The nanobody studied here covered a face of glutaredoxin from Desulfofustis made up of several strands, a neighbouring helix and the loops around them, a surface on which hydrophobic side chains lie among charged ones. All structures and binding outcomes described below were computed, and none was measured.

Target sequence: MTDKKVSLLVLSTCLQCKALMELLKTHEIDYDVTHVDLMPKDERSELFKKMAPYNEKKAFPVIFIGDKAIIGFQRKLIMEELGVNQ

Starting nanobody: QVQLVESGGGLVQPGGSLRLSCAASGFSSKIKNIGWYRQAPGKQRELVARFISAFLTLYADSVKGRFTISGDNAKNTVYLQMNSLKPEDTAVYYCNALALDERNPTTLIQYWGQGTQVTVSS

Computed backbone of the complex, before any changes:
Amino acid sequence: MTDKKVSLLVLSTCLQCKALMELLKTHEIDYDVTHVDLMPKDERSELFKKMAPYNEKKAFPVIFIGDKAIIGFQRKLIMEELGVNQ
Amino acid sequence: QVQLVESGGGLVQPGGSLRLSCAASGFSSKIKNIGWYRQAPGKQRELVARFISAFLTLYADSVKGRFTISGDNAKNTVYLQMNSLKPEDTAVYYCNALALDERNPTTLIQYWGQGTQVTVSS
Repeated sequence: MTDKKVSLLVLSTCLQCKALMELLKTHEIDYDVTHVDLMPKDERSELFKKMAPYNEKKAFPVIFIGDKAIIGFQRKLIMEELGVNQ
Repeated sequence: QVQLVESGGGLVQPGGSLRLSCAASGFSSKIKNIGWYRQAPGKQRELVARFISAFLTLYADSVKGRFTISGDNAKNTVYLQMNSLKPEDTAVYYCNALALDERNPTTLIQYWGQGTQVTVSS
């Protein structure tokens, strides 16, 4: 089990985002989540500016594990970074 | 019930520092997306900083490099360290929290503190 911090950026209507959250819950991984589409407009604009260097296409979900960011629901890579069985 | 309590405001000279705290209670889980807004007399309330995670914090352009937001899950507390203060930072600073409505998870509920006055004057 990982001791790394896990944080997610998701959209409230995104099926892959929901699938990622279910995967994390199934493996009892604590995580923070931000629903980007529900954020105040000015804060969402600042978030997109900050994401641009590594997520120009604004793809979701985004998962941070420790100091690494993974764009999209890349199940195998995410499981490897979390140190959990598949 | 959810409560947000600010502290740490006061009077300081230009170039000085202050540290604001926002203590959250009544939430059933970890720190919610807590941030700071400010409102100067005659102006609209504006975002100062938002704590999303250790890797993702948002700042207004006017405070970047001078203000630092941080969180402490063990105490359900978020801090705003304000350095190199300027007279234009004078405002009432409000703690704000964003939480999903558990009954309708497509809706955010905003919670606001009472505000703490910061005055930067020579």

Residues are numbered sequentially along each chain, without an antibody numbering scheme. In the starting model, CDR1 lay against the strand bearing target Thr34, and CDR3 reached target Leu38 and Pro40. CDR2 and the nearby framework covered the helix carrying target Glu43, Leu47 and Lys50, and CDR2 extended to target Phe64. Each variant was made from, and compared with, the working design, meaning the best one up to that point.

Predicted affinity rose with K32D in CDR1 and S53N in CDR2. Binder Lys32 had made no steady contact, whereas Asp32 packed against target Thr34 and His35 and hydrogen-bonded to both the backbone and the side chain of His35. Binder Asn53 hydrogen-bonded to target Ser7, which the shorter serine had only grazed, and binder Lys30 gained a bond to the backbone of target Tyr31. Both new side chains plausibly suited the polar groups on these strands, although their contributions could not be separated. This variant became the working design.

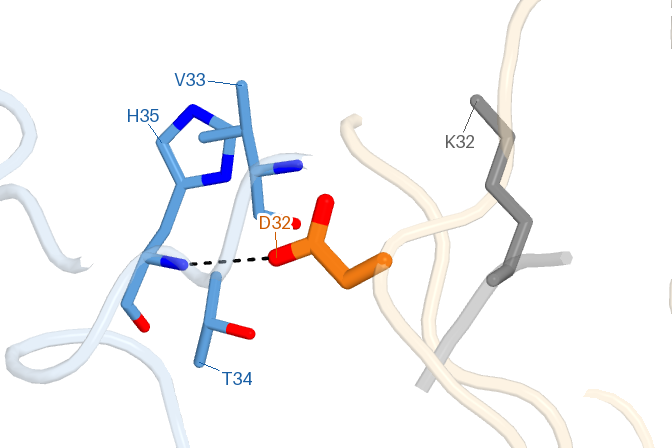
K32D beside target Val33, Thr34 and His35 (blue), with the old side chain (gray) laid onto the new pose and the new side chain in orange. These views use one predicted model apiece and draw its polar contacts as dashes; the text follows the consensus of the predictions, so the two can differ.

The CDR3 pair P105V and Q110Y was predicted to impair binding. Binder Val105 stayed as marginal as the proline had been. Tyr110 packed against target Pro40, but binder Leu98 lost its own contact there, suggesting that one contact had merely displaced another.

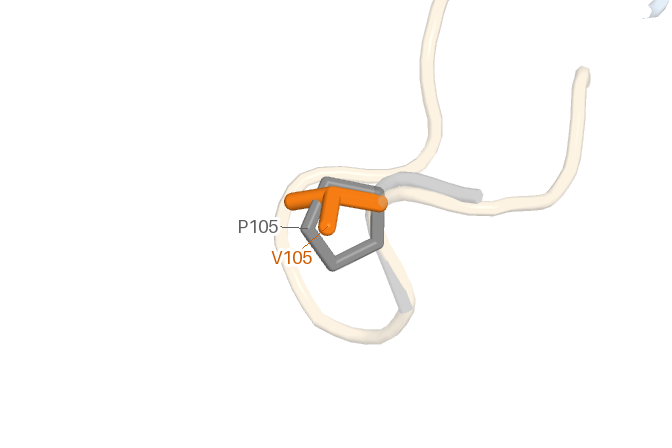
P105V, with no target residue near enough to be drawn.

Combining D32E, N53L, L58W and L108G was predicted to be severely damaging, and no reliable complex was obtained. Leucine could not reproduce the hydrogen bond from binder Asn53 to target Ser7, glycine removed the side chain resting on target Leu38, and tryptophan added bulk against the helix. Any of these might have contributed.

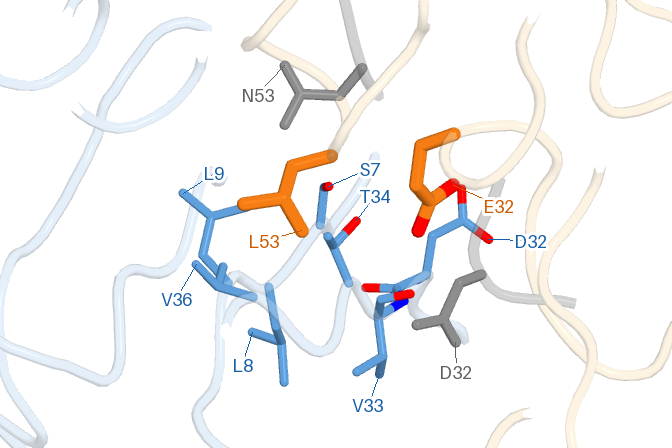
D32E and N53L laid onto the earlier pose, near target Ser7, Val33 and Thr34.

With R50M alone, predicted affinity fell sharply and the nanobody could no longer be placed with confidence. Binder Arg50, in CDR2, had packed against target Glu43 and formed a salt bridge with it. Methionine is similarly long but uncharged, which implies that the charge pairing mattered.

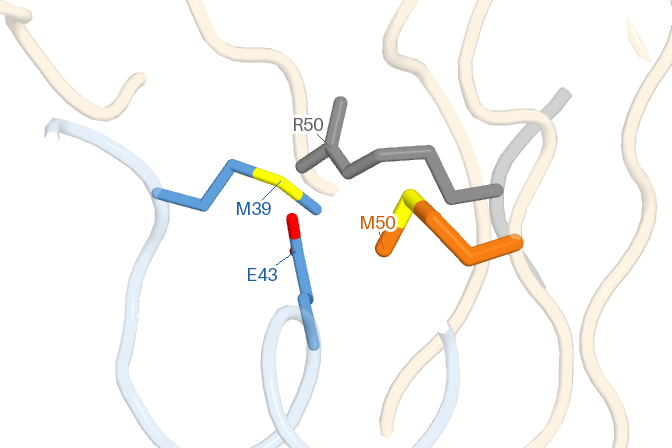
R50M with target Met39 and Glu43.

N33D, F55G, L56I and T57I together were predicted to impair binding greatly, leaving the pose uncertain. Binder Asn33 had hydrogen-bonded to target Thr34, and binder Thr57, through a backbone bond, to target Lys50. Between them, binder Phe55 and Leu56 had covered target Leu9, Leu47 and Phe64, so removing one side chain and reshaping the other may have disrupted this hydrophobic patch.

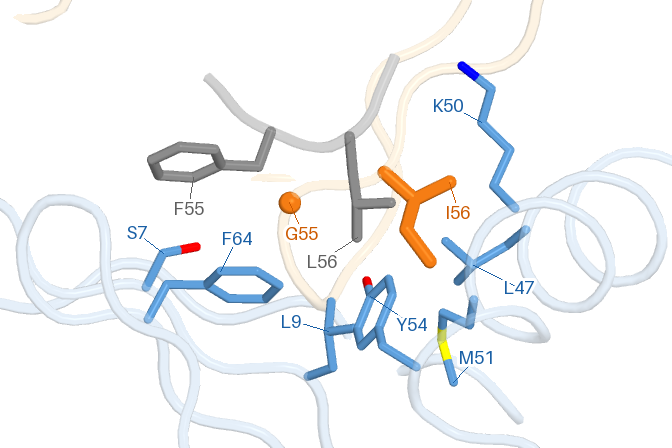
L56I and F55G laid onto the earlier pose, near target Leu9, Leu47, Lys50 and Phe64.

The single substitution F55L was predicted to be advantageous. Leucine kept the packing on target Phe64 and Asp67 while giving up Gly66. Binder Asn53 now also reached Phe64, and binder Arg50 kept its salt bridge but packed less on target Glu43. A smaller hydrophobic side chain perhaps let CDR2 settle more closely. Leu55 was carried forward.

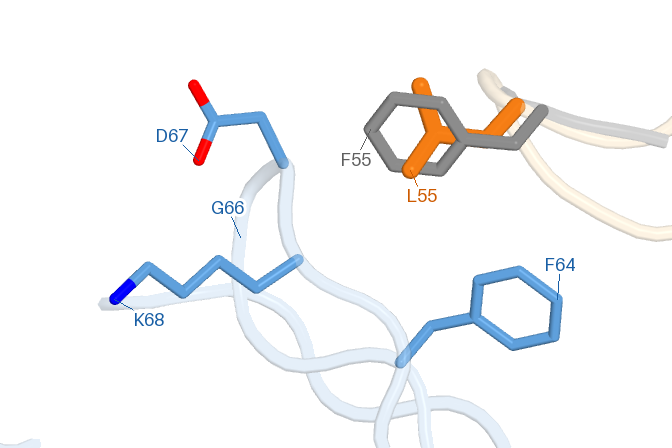
F55L with target Phe64, Gly66, Asp67 and Lys68.

Predicted affinity dropped steeply with N33L and L100H. In CDR3, binder His100 packed on target His35 as the leucine had. In CDR1, however, Leu33 could not hydrogen-bond to target Thr34, and the adjacent binder Asp32 lost its bonds to His35. The harm therefore seemed to centre on the polar contacts with this strand, though either substitution could have caused it.

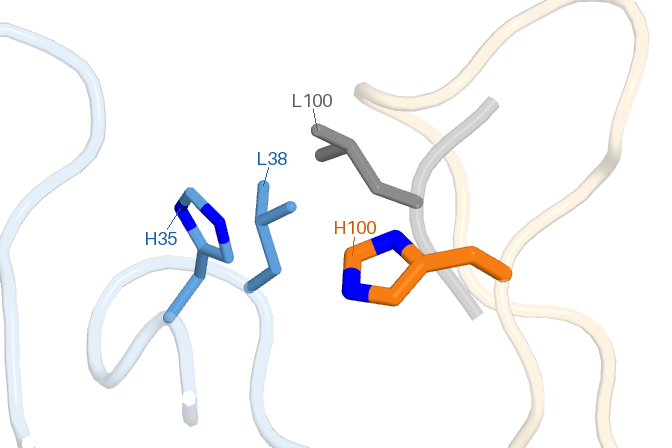
L100H with target His35 and Leu38.

A variant carrying R50S, L100V, P105D and L108F was predicted to be highly damaging and yielded no dependable pose. Serine could not supply the salt bridge to target Glu43. That loss may have sufficed, so little could be learned about the CDR3 changes near target His35 and Leu38.

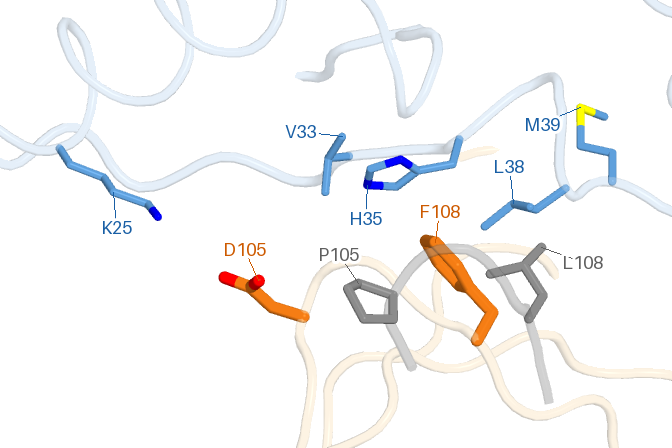
L108F and P105D, with target residues including His35, Leu38 and Met39.

For R50Y, N53L, L100I and Q110K, predicted affinity again fell a long way, with no credible placement. The variant removed both the charge facing target Glu43 and the amide bonded to target Ser7. A lysine at binder position 110, in CDR3, evidently did not compensate.

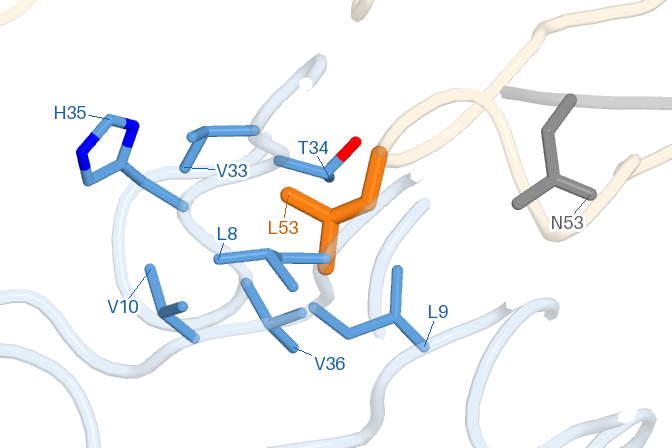
N53L laid onto the earlier pose, near target Leu9, Val33 and Thr34.

The adjacent CDR2 substitutions I52Y and N53S were predicted to impair binding markedly. Binder Tyr52 made more contact than the isoleucine, packing on target Thr34 and Met39 and hydrogen-bonding to Glu43. Yet binder Ser53 lost the bond to target Ser7, and the bonds from binder Thr57 to target Lys50 and from framework Asn73 to target Asp32 also disappeared. The ring may have gained its contacts by shifting the surrounding interface.

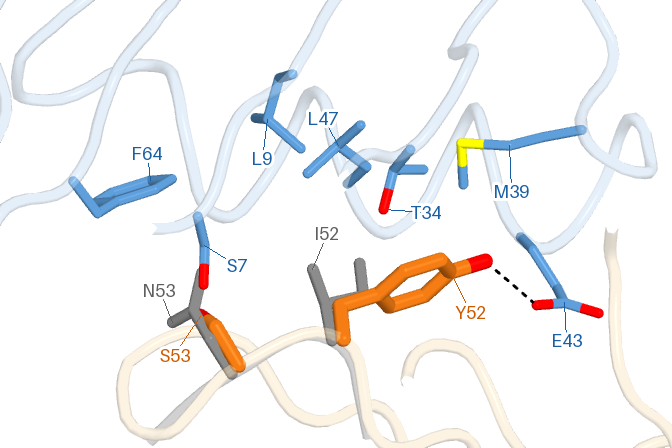
I52Y and N53S, with target residues including Ser7, Thr34, Met39 and Glu43.

Introducing N33S, N53M, L98F and L108V was predicted to be very damaging, and the model settled on no convincing complex. Both binder asparagines that bonded to the strands were replaced, as were the leucines on target Pro40 and Leu38, so the cause could not be localised.

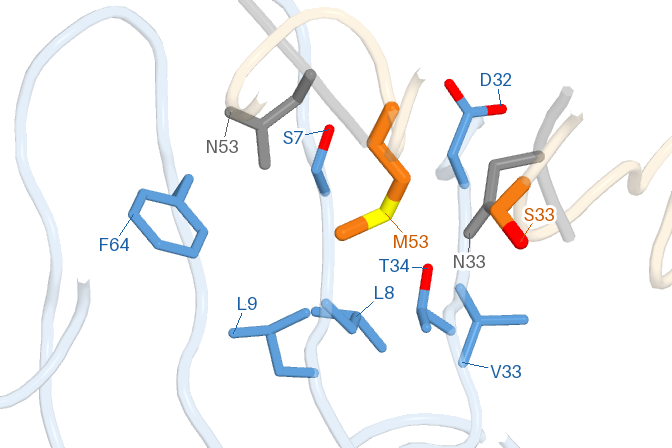
N53M and N33S, with target residues including Ser7, Thr34 and Phe64.

D32K, combined with R103S, T106G and T107P in CDR3, lowered predicted affinity. The restored binder Lys32 only brushed target Val33 and made neither bond to His35, while binder Asn73 lost hold of target Asp32. The substituted CDR3 residues remained peripheral. Binder Leu108 gained a backbone hydrogen bond to target Leu38, apparently too little to offset the losses.

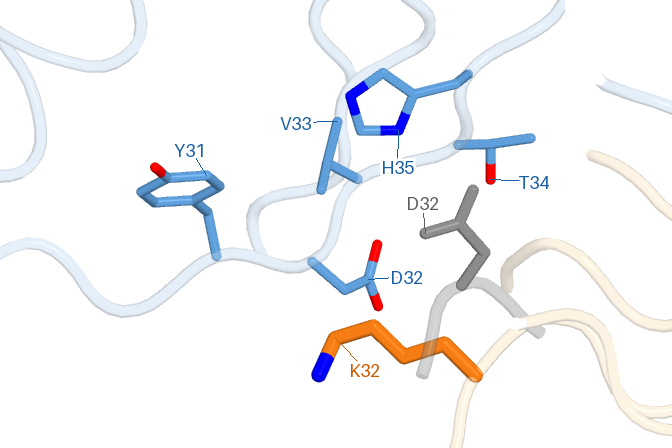
D32K with target Val33, Thr34 and His35.

The set S28T, I34L, T106H and T107K was predicted to improve binding. Binder positions 28 and 34, in CDR1, made no steady contact before or after, and His106 and Lys107 only skimmed the region around target Leu38. Elsewhere, binder Asn33 gained packing on target Thr34, and binder Ile52 on target Leu47. The direct contacts did not explain the gain, which may have reflected loop positioning. All four substitutions entered the working design.

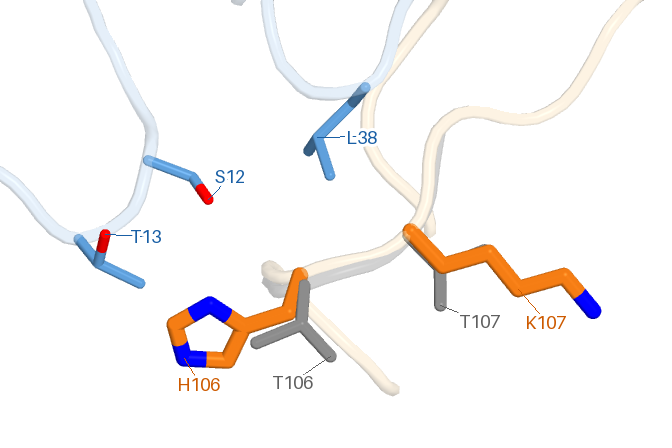
T106H and T107K with target Ser12, Thr13 and Leu38.

Predicted affinity declined with D32E, I52F, L56V and L100I. Binder Glu32 preserved the contacts of aspartate, and Phe52 added packing on target Thr34 and Met39. By contrast, binder Val56 retained only target Phe64, losing Leu9, Leu47 and Lys50, and binder Ile100 left target His35. The salt bridge from binder Lys30 to target Asp30 also broke. The shorter reach of valine was one plausible cause.

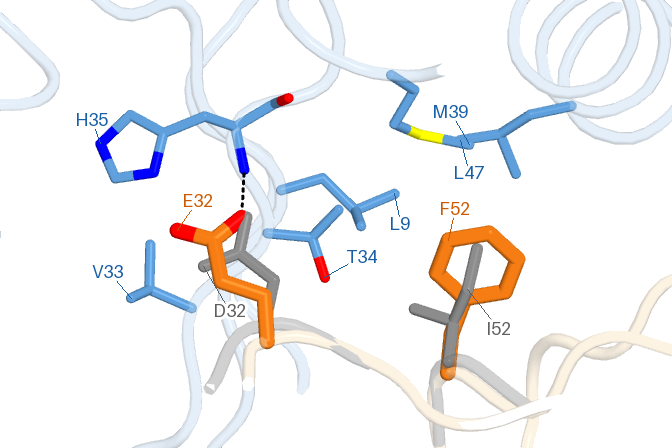
D32E and I52F, with target residues including Thr34, His35, Met39 and Leu47.

D32G, T57L, L58I and L108A were together predicted to be strongly damaging. Binder Leu57 kept the backbone bond to target Lys50, Ile58 kept most of the helix packing, and Ala108 still touched target Leu38. Binder Gly32, however, made no steady contact, and binder Asn53 lost target Ser7 and Phe64, again pointing to a weakened hold on the strands.

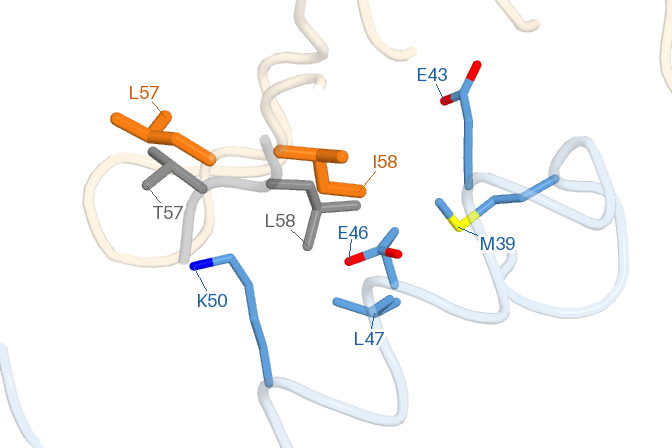
L58I and T57L with target Glu43, Glu46, Leu47 and Lys50.

The substitutions D32E, L55I, L58Y and L108M were predicted to impair binding. Binder Glu32, Ile55 and Met108 largely reproduced the earlier contacts. Binder Tyr58 gained a hydrogen bond to target Glu43 but no longer packed on Lys50. Binder Lys30 also lost its salt bridge, and binder Ile52 its packing on target Leu47, possibly outweighing the new bond.

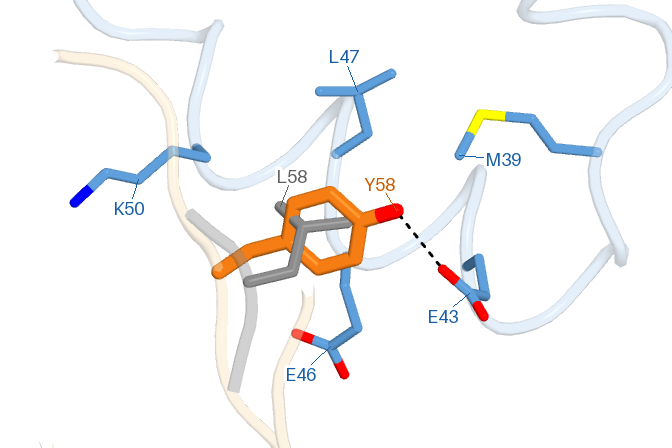
L58Y with target Met39, Glu43, Glu46, Leu47 and Lys50.

A large fall in predicted affinity followed N33S and L55G. Neither small residue engaged the target steadily, so binder position 33 lost target Thr34 and position 55 lost target Phe64 and Asp67. Binder Asn53 also parted from target Ser7. Although leucine had improved on phenylalanine, position 55 probably still needed some hydrophobic bulk.

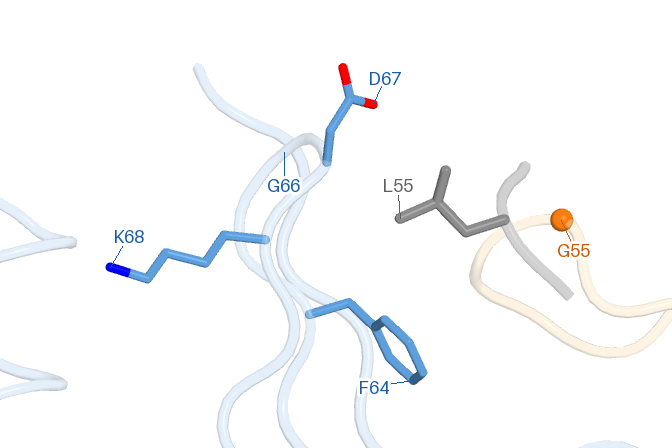
L55G with target Phe64, Gly66, Asp67 and Lys68.

Pairing L58Y with H106T was predicted to impair binding substantially. Binder Tyr58 again exchanged packing on target Lys50 for a bond to Glu43, and binder Thr106 withdrew from target Ser12 and Thr13. The backbone bond from binder Thr57 and the salt bridge from binder Lys30 were both lost. The two variants containing Tyr58 suggested that the ring suited the helix less well than leucine, although it was never tested alone.

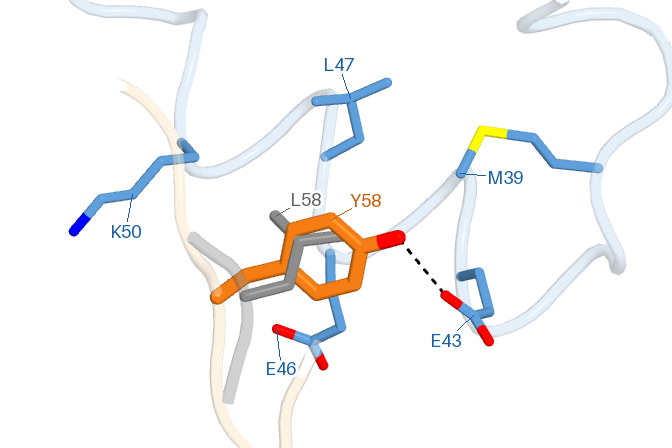
L58Y beside target Glu43, Glu46, Leu47 and Lys50.

The best design overall thus carried S28T, K32D, I34L, S53N, F55L, T106H and T107K. Its predicted affinity was far above that of the starting nanobody, and its interface was modelled with confidence.

Final nanobody: QVQLVESGGGLVQPGGSLRLSCAASGFTSKIDNLGWYRQAPGKQRELVARFINALLTLYADSVKGRFTISGDNAKNTVYLQMNSLKPEDTAVYYCNALALDERNPHKLIQYWGQGTQVTVSS

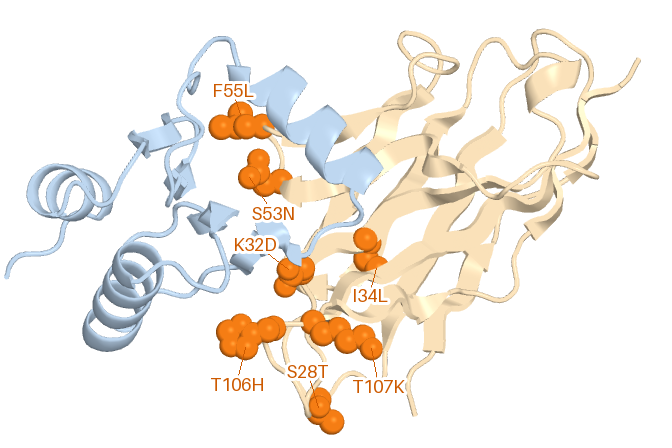
The final complex, with the target in pale blue, the binder in pale orange and side chains that differ from the start as orange spheres.

The predictions favored a binder that joined polar contacts on the strands to compact packing beside the helix. The clearest individual preferences were for binder Arg50, paired with target Glu43, and for leucine over phenylalanine at binder position 55, against target Phe64. Evidence from combined substitutions supported a carboxylate at binder position 32 for target His35, asparagines at 33 and 53 for target Thr34 and Ser7, and leucines at 56 and 58 over target Leu9, Leu47 and Lys50. Binder Lys30 paired with target Asp30, while CDR3 leucines 98, 100 and 108 covered target Pro40, His35 and Leu38. The predictions argued against removing the charge at binder position 50, replacing either asparagine, or placing glycine at 32 or 55. Aromatic residues at 52, 58 or 110 appeared only in variants predicted to bind less well, and wherever they added contacts, established ones were lost.